# Mutating a minibinder against a Kytococcus Fido domain-containing protein

The target was a Fido domain-containing protein from Kytococcus.

Target sequence: MAEQEGIGPVRDAGLLASAAERPWTTVMGAQAYPSAEEKASALLHSVVTHHPLVDGNKRLGFLGALVLLDLQGLRLDLAPAEAFTLVMDVASGELRDVGDIARRVRTAQRA

Starting minibinder: MFKSKEEFRKELIKRGKNLSPNQLLFLEFLFDNKEPGFEELADIIISEFSPENQKVAKELLKELR

A model of the two together, with the target as the first chain:
């Protein structure tokens, strides 16, 4: 819709599904992303870098990451400017490794 | 059928069981973005909600369509 400039449309539904599944990837019977921060980072990285949407990938990736933290009783403990910079560093390719992203994902318990 | 995102949010809060602010924002995002391509993403993320909230989310999103 017009007021949703910067959101969708879906460019590649397969990439979107793959991004959504990535946080729960298993390797040899173990979780590849065992912590909440790693799961959130894997989702963020996949959406932001694989571009399943024509537009709005950063917004969706970030929101998805926040939901995954919420589901583990956590909240993102970054100032808005820090969070923005983190997403931009992932989008630019300066942060490529999910582990490195997860170390930037500072969290606290939700009240 | 909801006339507005505010009406949709109010029903989510009414029927949901302690949906977090970010869970609400995600469901409202789905309200704003009704393309079929979002269905699998929605299913995967919502499957991690509590059983009660999975039911509420699925029911209200069906009314959206």
């Amino acid at each position: 819709m017009a007021e949703q400039e910067g959101i969708g449309p879906v460019r590649d539904a397969g990439l979107l599904a793959s991004a959504a599944e990535r946080p729960w990837t298993t390797v040899m019977g173990a979780q590849a992303y065992p912590s909440a921060e790693e799961k959130a980072s894997a989702l963020l990285h996949s959406v932001v870098t694989h571009h399943p949407l024509v537009d709005g990938n950063k917004r969706l990736g970030f929101l998805g990451a926040l939901v995954l933290l919420d589901l583990q009783g956590l909240r993102l403990d970054l100032a808005p400017a820090e969070a923005f910079t983190l997403v931009m560093d992932v989008a630019s390719g300066e942060l490529r490794d999910v582990g490195d992203i997860a170390r930037r994902v500072r969290t606290a318990q939700r009240a | 059928m909801f006339k507005s995102k505010e009406e949709f949010r109010k029903e989510l809060i009414k029927r949901g069981k302690n949906l977090s602010p970010n869970q609400l924002l995600f469901l409202e995002f789905l309200f704003d973005n009704k393309e079929p391509g979002f269905e699998e993403l929605a299913d995967i993320i919502i499957s991690e909600f509590s059983p009660e909230n999975q039911k509420v989310a699925k029911e209200l999103l069906k009314e959206l369509r």

All structures and binding effects described here came from prediction, not measurement.

## Round 1: Leu41→Phe + Ile44→Val

Introducing Leu41→Phe + Ile44→Val into the binder's third helix was predicted to raise binding greatly. Phe41 kept leucine's contacts with target Leu16, Ala20 and Leu60 and also reached Leu43. Val44, like isoleucine, lay against target Ala20, Glu21 and Trp24. The ring may have filled the hydrophobic surface better, although neither mutation was tested alone. This design became the template, the basis for further mutations.

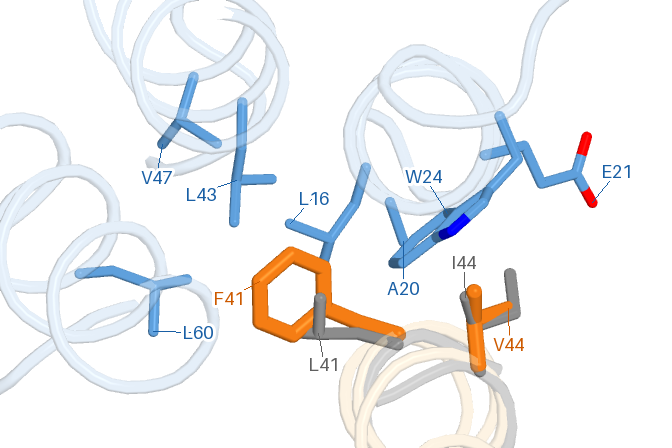
Leu41→Phe + Ile44→Val, with old side chains in gray, new ones in orange, and target residues including Leu16, Ala20, Trp24 and Leu43 in blue. These views use one predicted model apiece and draw its polar contacts as dashes; a bond that most other predictions lack is treated as absent in the text.

## Round 2: Phe38→Tyr + Glu48→Asp

The predicted outcome of Phe38→Tyr + Glu48→Asp was a large loss of binding. In the template's third helix, Phe38 touched target Ile7, Val10, Leu16 and Leu53, while Glu48 met target Trp24. The variant could not be placed reliably on the target, leaving each mutation's role unresolved.

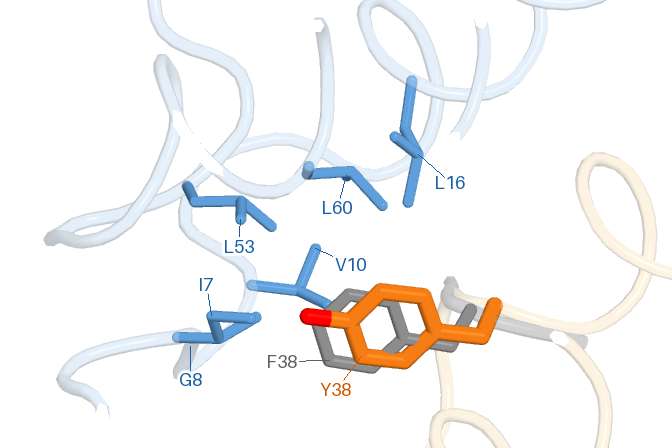
Phe38→Tyr beside target Ile7, Val10, Leu16 and Leu53.

## Round 3: Phe41→Tyr + Glu48→Leu

For modelled binding, Phe41→Tyr + Glu48→Leu was strongly detrimental. Tyr41 lost the contact with target Leu43, whereas Leu48 kept target Trp24 and added Leu71. Burying a hydroxyl among leucines may have cost more than the added packing returned, but the pair did not separate these effects.

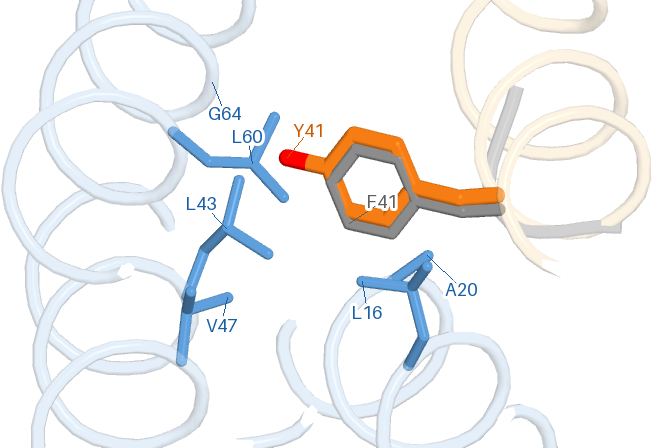
Phe41→Tyr among target Leu16, Ala20, Leu43 and Leu60.

## Round 4: Glu40→Leu

Glu40→Leu appeared highly detrimental to predicted binding. Glu40, in the binder's third helix, only grazed target Ala13 and Ala17, and leucine found no lasting partner. Such sparse contacts did not explain the size of the loss.

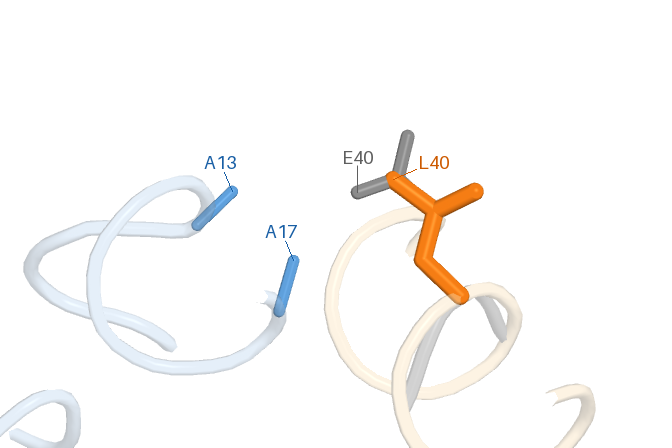
Glu40→Leu near target Ala13 and Ala17.

## Round 5: Phe41→Trp

Introducing Phe41→Trp was predicted to lower binding sharply. Tryptophan retained target Leu16, Ala20 and Leu60 but not Leu43, and binder Phe26 parted from target Leu63. The larger ring probably fitted poorly and disturbed nearby packing.

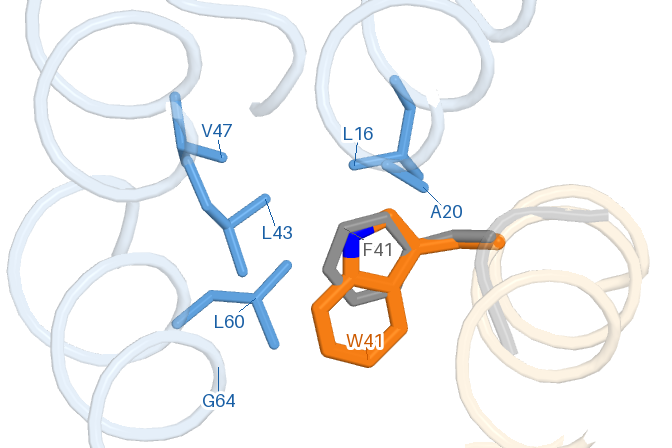
Phe41→Trp among target Leu16, Ala20, Leu43 and Leu60.

## Round 6: Asn33→Leu + Phe38→Tyr

The computed outcome of Asn33→Leu + Phe38→Tyr was a large loss of binding. In a binder loop, Leu33 rested on target Ile7 and Leu53, where asparagine had merely brushed Ile7. However, Tyr38 kept only faint contact with target Val10 and Leu16, and binder Glu35 lost its hydrogen bond to the target's Val10 backbone. New loop packing may have displaced more useful interactions.

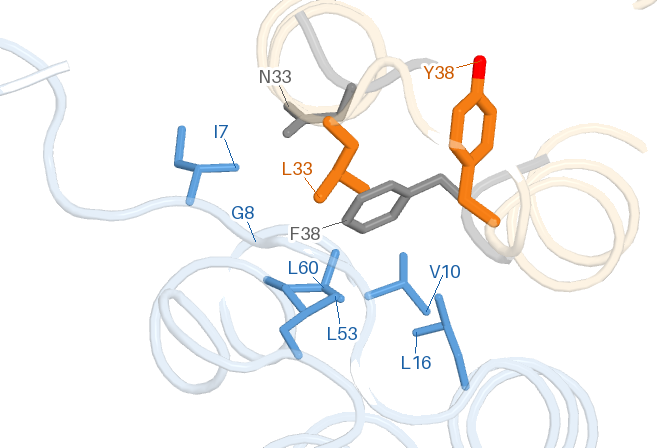
Asn33→Leu + Phe38→Tyr with target Ile7, Val10, Leu16 and Leu53.

## Round 7: Phe26→Tyr

For predicted binding, Phe26→Tyr was severely detrimental. Phe26, in the binder's second helix, had rested against target Leu63 and Val67, and the variant yielded no trustworthy complex. This nonpolar patch presumably offered a hydroxyl nothing to replace its hydrogen bonds with water.

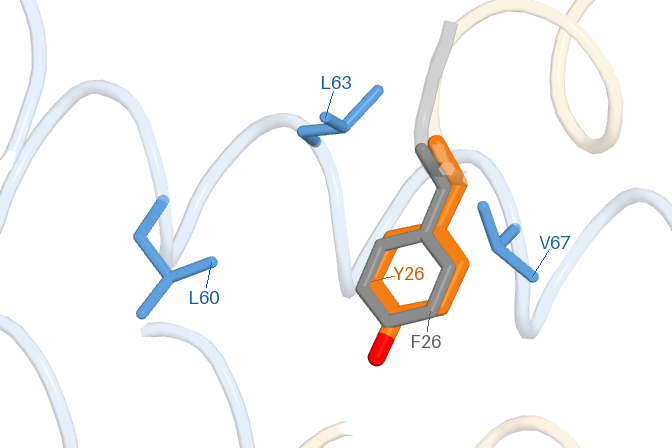
Phe26→Tyr beside target Leu60, Leu63 and Val67.

## Round 8: Phe49→Thr

Phe49→Thr appeared very damaging to modelled binding. The binder's loop residue Phe49 had covered target Leu71, and with threonine the binding arrangement became uncertain. A short, polar side chain was probably a poor substitute for the ring's broad surface.

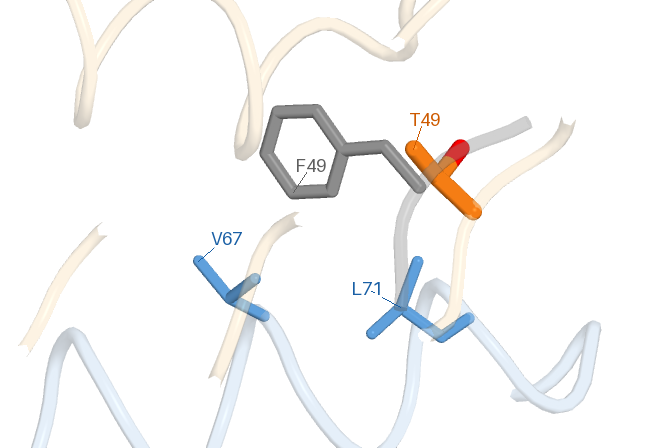
Phe49→Thr near target Val67 and Leu71.

## Round 9: Asn22→Tyr

Introducing Asn22→Tyr into the binder's second helix was predicted to weaken binding greatly. Tyrosine kept contact with target Leu66 and Asp70 and added Val67, but gave up asparagine's hydrogen bond to Asp70. Binder Ser20 also stopped packing against that aspartate. Extra bulk apparently could not replace a well-placed polar interaction.

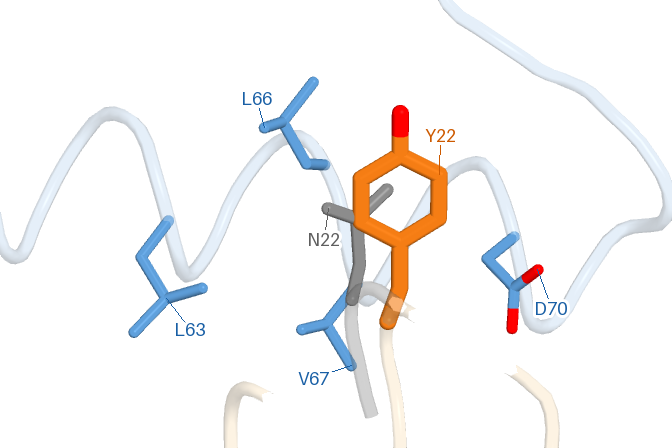
Asn22→Tyr beside target Leu66, Val67 and Asp70.

## Round 10: Ile45→Glu

The outcome of Ile45→Glu was a steep fall in predicted binding. Ile45, in the binder's third helix, had lightly touched target Leu43, Val67, Leu68 and Leu71. The variant had no dependable placement, plausibly because these hydrophobic surroundings disfavored a charge.

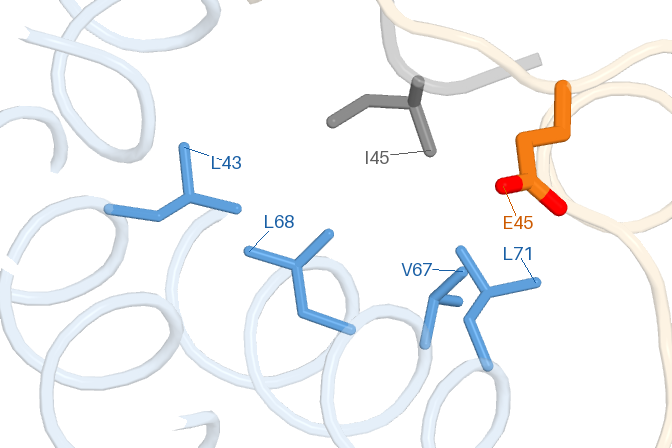
Ile45→Glu, overlaid on the template's pose, with target Leu43, Val67, Leu68 and Leu71.

## Round 11: Phe49→Tyr

For computed binding, Phe49→Tyr was detrimental. Tyrosine still met target Leu71, now joined by binder Gln23, while binder Ser20 lost its packing against target Asp70. Keeping the ring may explain why this cost less than threonine had.

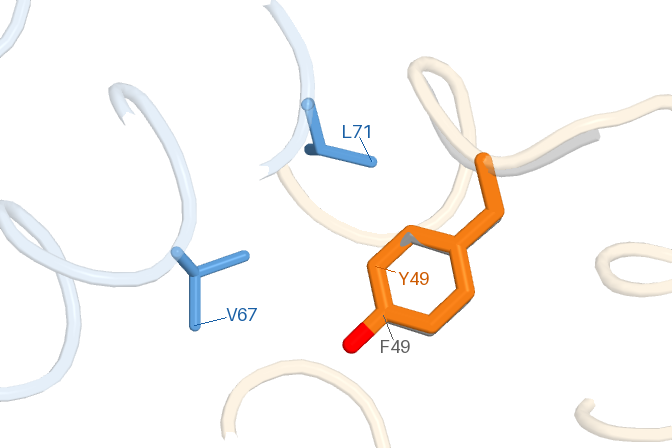
Phe49→Tyr near target Val67 and Leu71.

## Round 12: Phe26→Asn

Phe26→Asn appeared strongly detrimental to predicted binding. It removed the ring that had contacted target Leu63 and Val67, and no reliable complex emerged. Together with the tyrosine result, this suggested a need for a fully nonpolar side chain here.

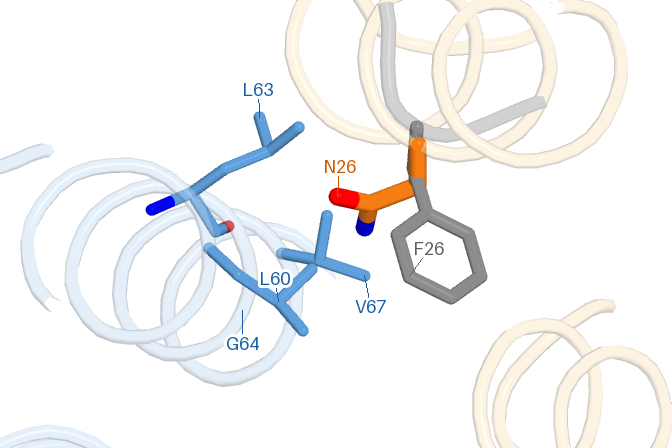
Phe26→Asn, overlaid on the template's pose, with target Leu60, Leu63 and Val67.

## Round 13: Glu35→Gln

Introducing Glu35→Gln into the binder's loop was predicted to lower binding substantially. Glutamine preserved both the packing against target Pro9 and Val10 and the hydrogen bond to Val10's backbone. Elsewhere, binder Ser20 and Val44 lost packing with target Asp70 and Glu21, respectively. The negative charge may have mattered, but the local contacts offered no explanation.

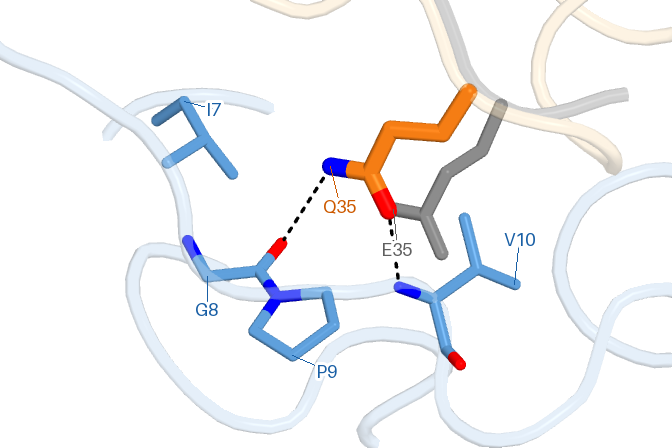
Glu35→Gln beside target Pro9 and Val10.

## Round 14: Glu48→Arg

The predicted outcome of Glu48→Arg was an improvement in binding. Both side chains lay against target Trp24, so the partner was unchanged. Arginine can stack its positive guanidinium group on an aromatic ring, a possible source of the gain. Arg48 was carried into the template.

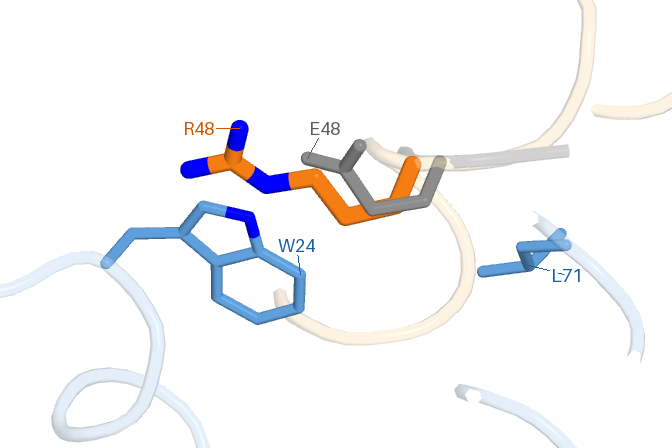
Glu48→Arg with target Trp24 and Leu71.

## Round 15: Gln23→Asn + Arg48→Lys

For modelled binding, Gln23→Asn + Arg48→Lys was detrimental. Position 23, in the binder's second helix, skimmed target Val67, Asp70 and Leu71 with either residue. Lys48 retained target Trp24, but binder Phe26 lost target Leu63. Lysine's lack of a flat guanidinium group might have mattered, although either mutation could have been responsible.

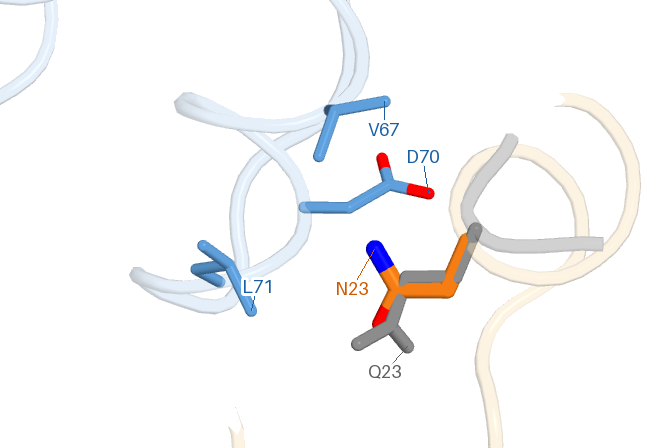
Gln23→Asn near target Val67, Asp70 and Leu71.

## Round 16: Glu35→Ala + Gly37→Ala

Glu35→Ala + Gly37→Ala appeared very harmful to computed binding. Ala35 lost target Pro9 and the hydrogen bond to Val10. Ala37, in the binder's third helix, met target Val10 and Ala13 more firmly than glycine had, but the binder shifted and its Asn22 lost packing against target Asp70. The missing bond, the added methyl group or both could have moved it.

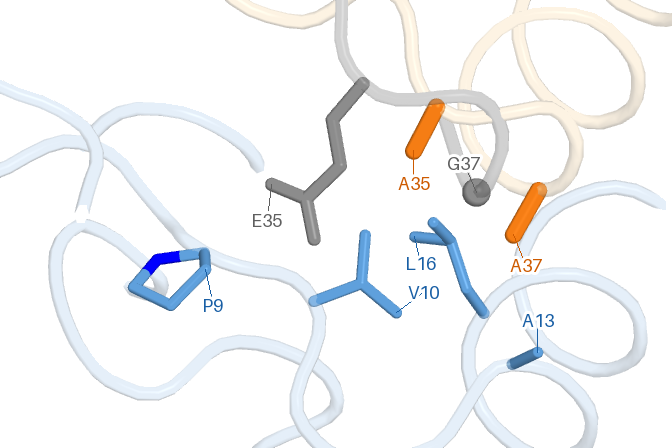
Glu35→Ala + Gly37→Ala with target Pro9, Val10, Ala13 and Leu16.

## Round 17: Glu35→Arg

Introducing Glu35→Arg was predicted to reduce binding sharply. Arginine left target Pro9 and Val10 and hydrogen-bonded to the backbone of target Ile7, as did binder Asn33. These new bonds apparently did not compensate, consistent with a preference for glutamate at this position.

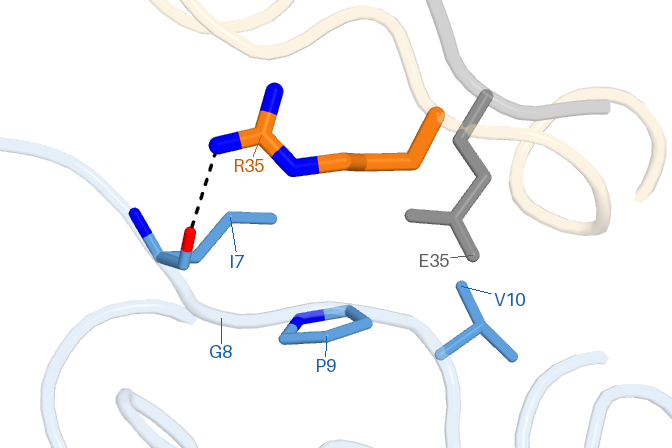
Glu35→Arg beside target Ile7, Gly8, Pro9 and Val10.

## Round 18: Phe38→Tyr

The computed outcome of Phe38→Tyr alone was an improvement in binding. Tyrosine kept target Val10, Leu16 and Leu53 but released Ile7. Binder Glu40 gained packing against target Ala17, while binder Phe41 lost target Leu43. These exchanges did not clearly explain the gain. The losses in rounds 2 and 6 may therefore have reflected the accompanying mutations or the earlier template. Tyr38 was retained.

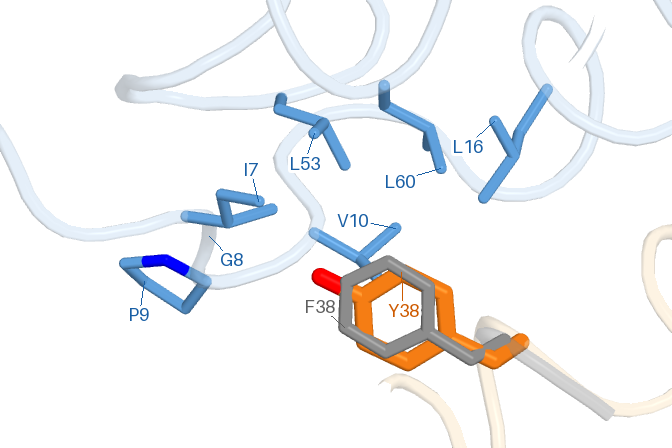
Phe38→Tyr among target Ile7, Val10, Leu16 and Leu53.

## The design with Phe38→Tyr + Leu41→Phe + Ile44→Val + Glu48→Arg

The best design came from round 18. It had a confidently modelled interface and was predicted to bind far better than the starting minibinder.

Final sequence: MFKSKEEFRKELIKRGKNLSPNQLLFLEFLFDNKEPGYEEFADVIISRFSPENQKVAKELLKELR

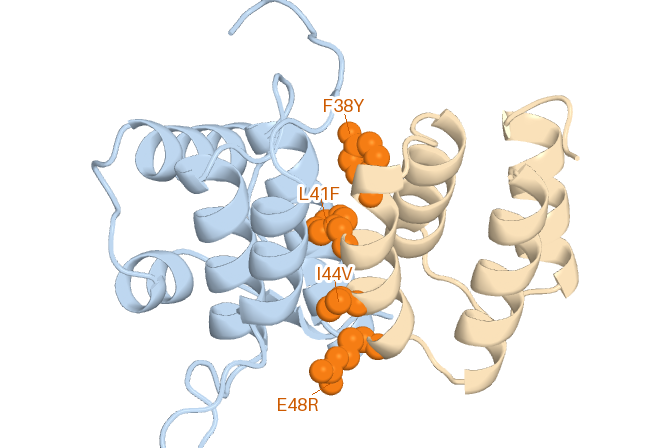
The final complex, with the target in pale blue, the binder in pale orange and the mutated side chains as orange spheres.

## What the predictions favored

The predictions favored aromatic side chains over the target's aliphatic surface: binder Phe26 on target Leu63 and Val67, Tyr38 on target Val10, Leu16 and Leu53, Phe41 on target Leu16, Ala20 and Leu60, and Phe49 on target Leu71. Binder Val44, Ile45 and the never-mutated Phe29 completed this hydrophobic face.

Around it, they favored specific polar residues: binder Asn22, alongside Ser20, hydrogen-bonding to target Asp70, Glu35 at the target's Val10 backbone, and Arg48 against target Trp24.

Binder changes to avoid included tyrosine at 22, 26 or 49, small polar residues at 26 or 49, tryptophan and possibly tyrosine at 41, leucine at 40, a negative charge at 45, and replacement of Glu35. Among the phenylalanines tested, only position 38 was predicted to benefit from an added hydroxyl.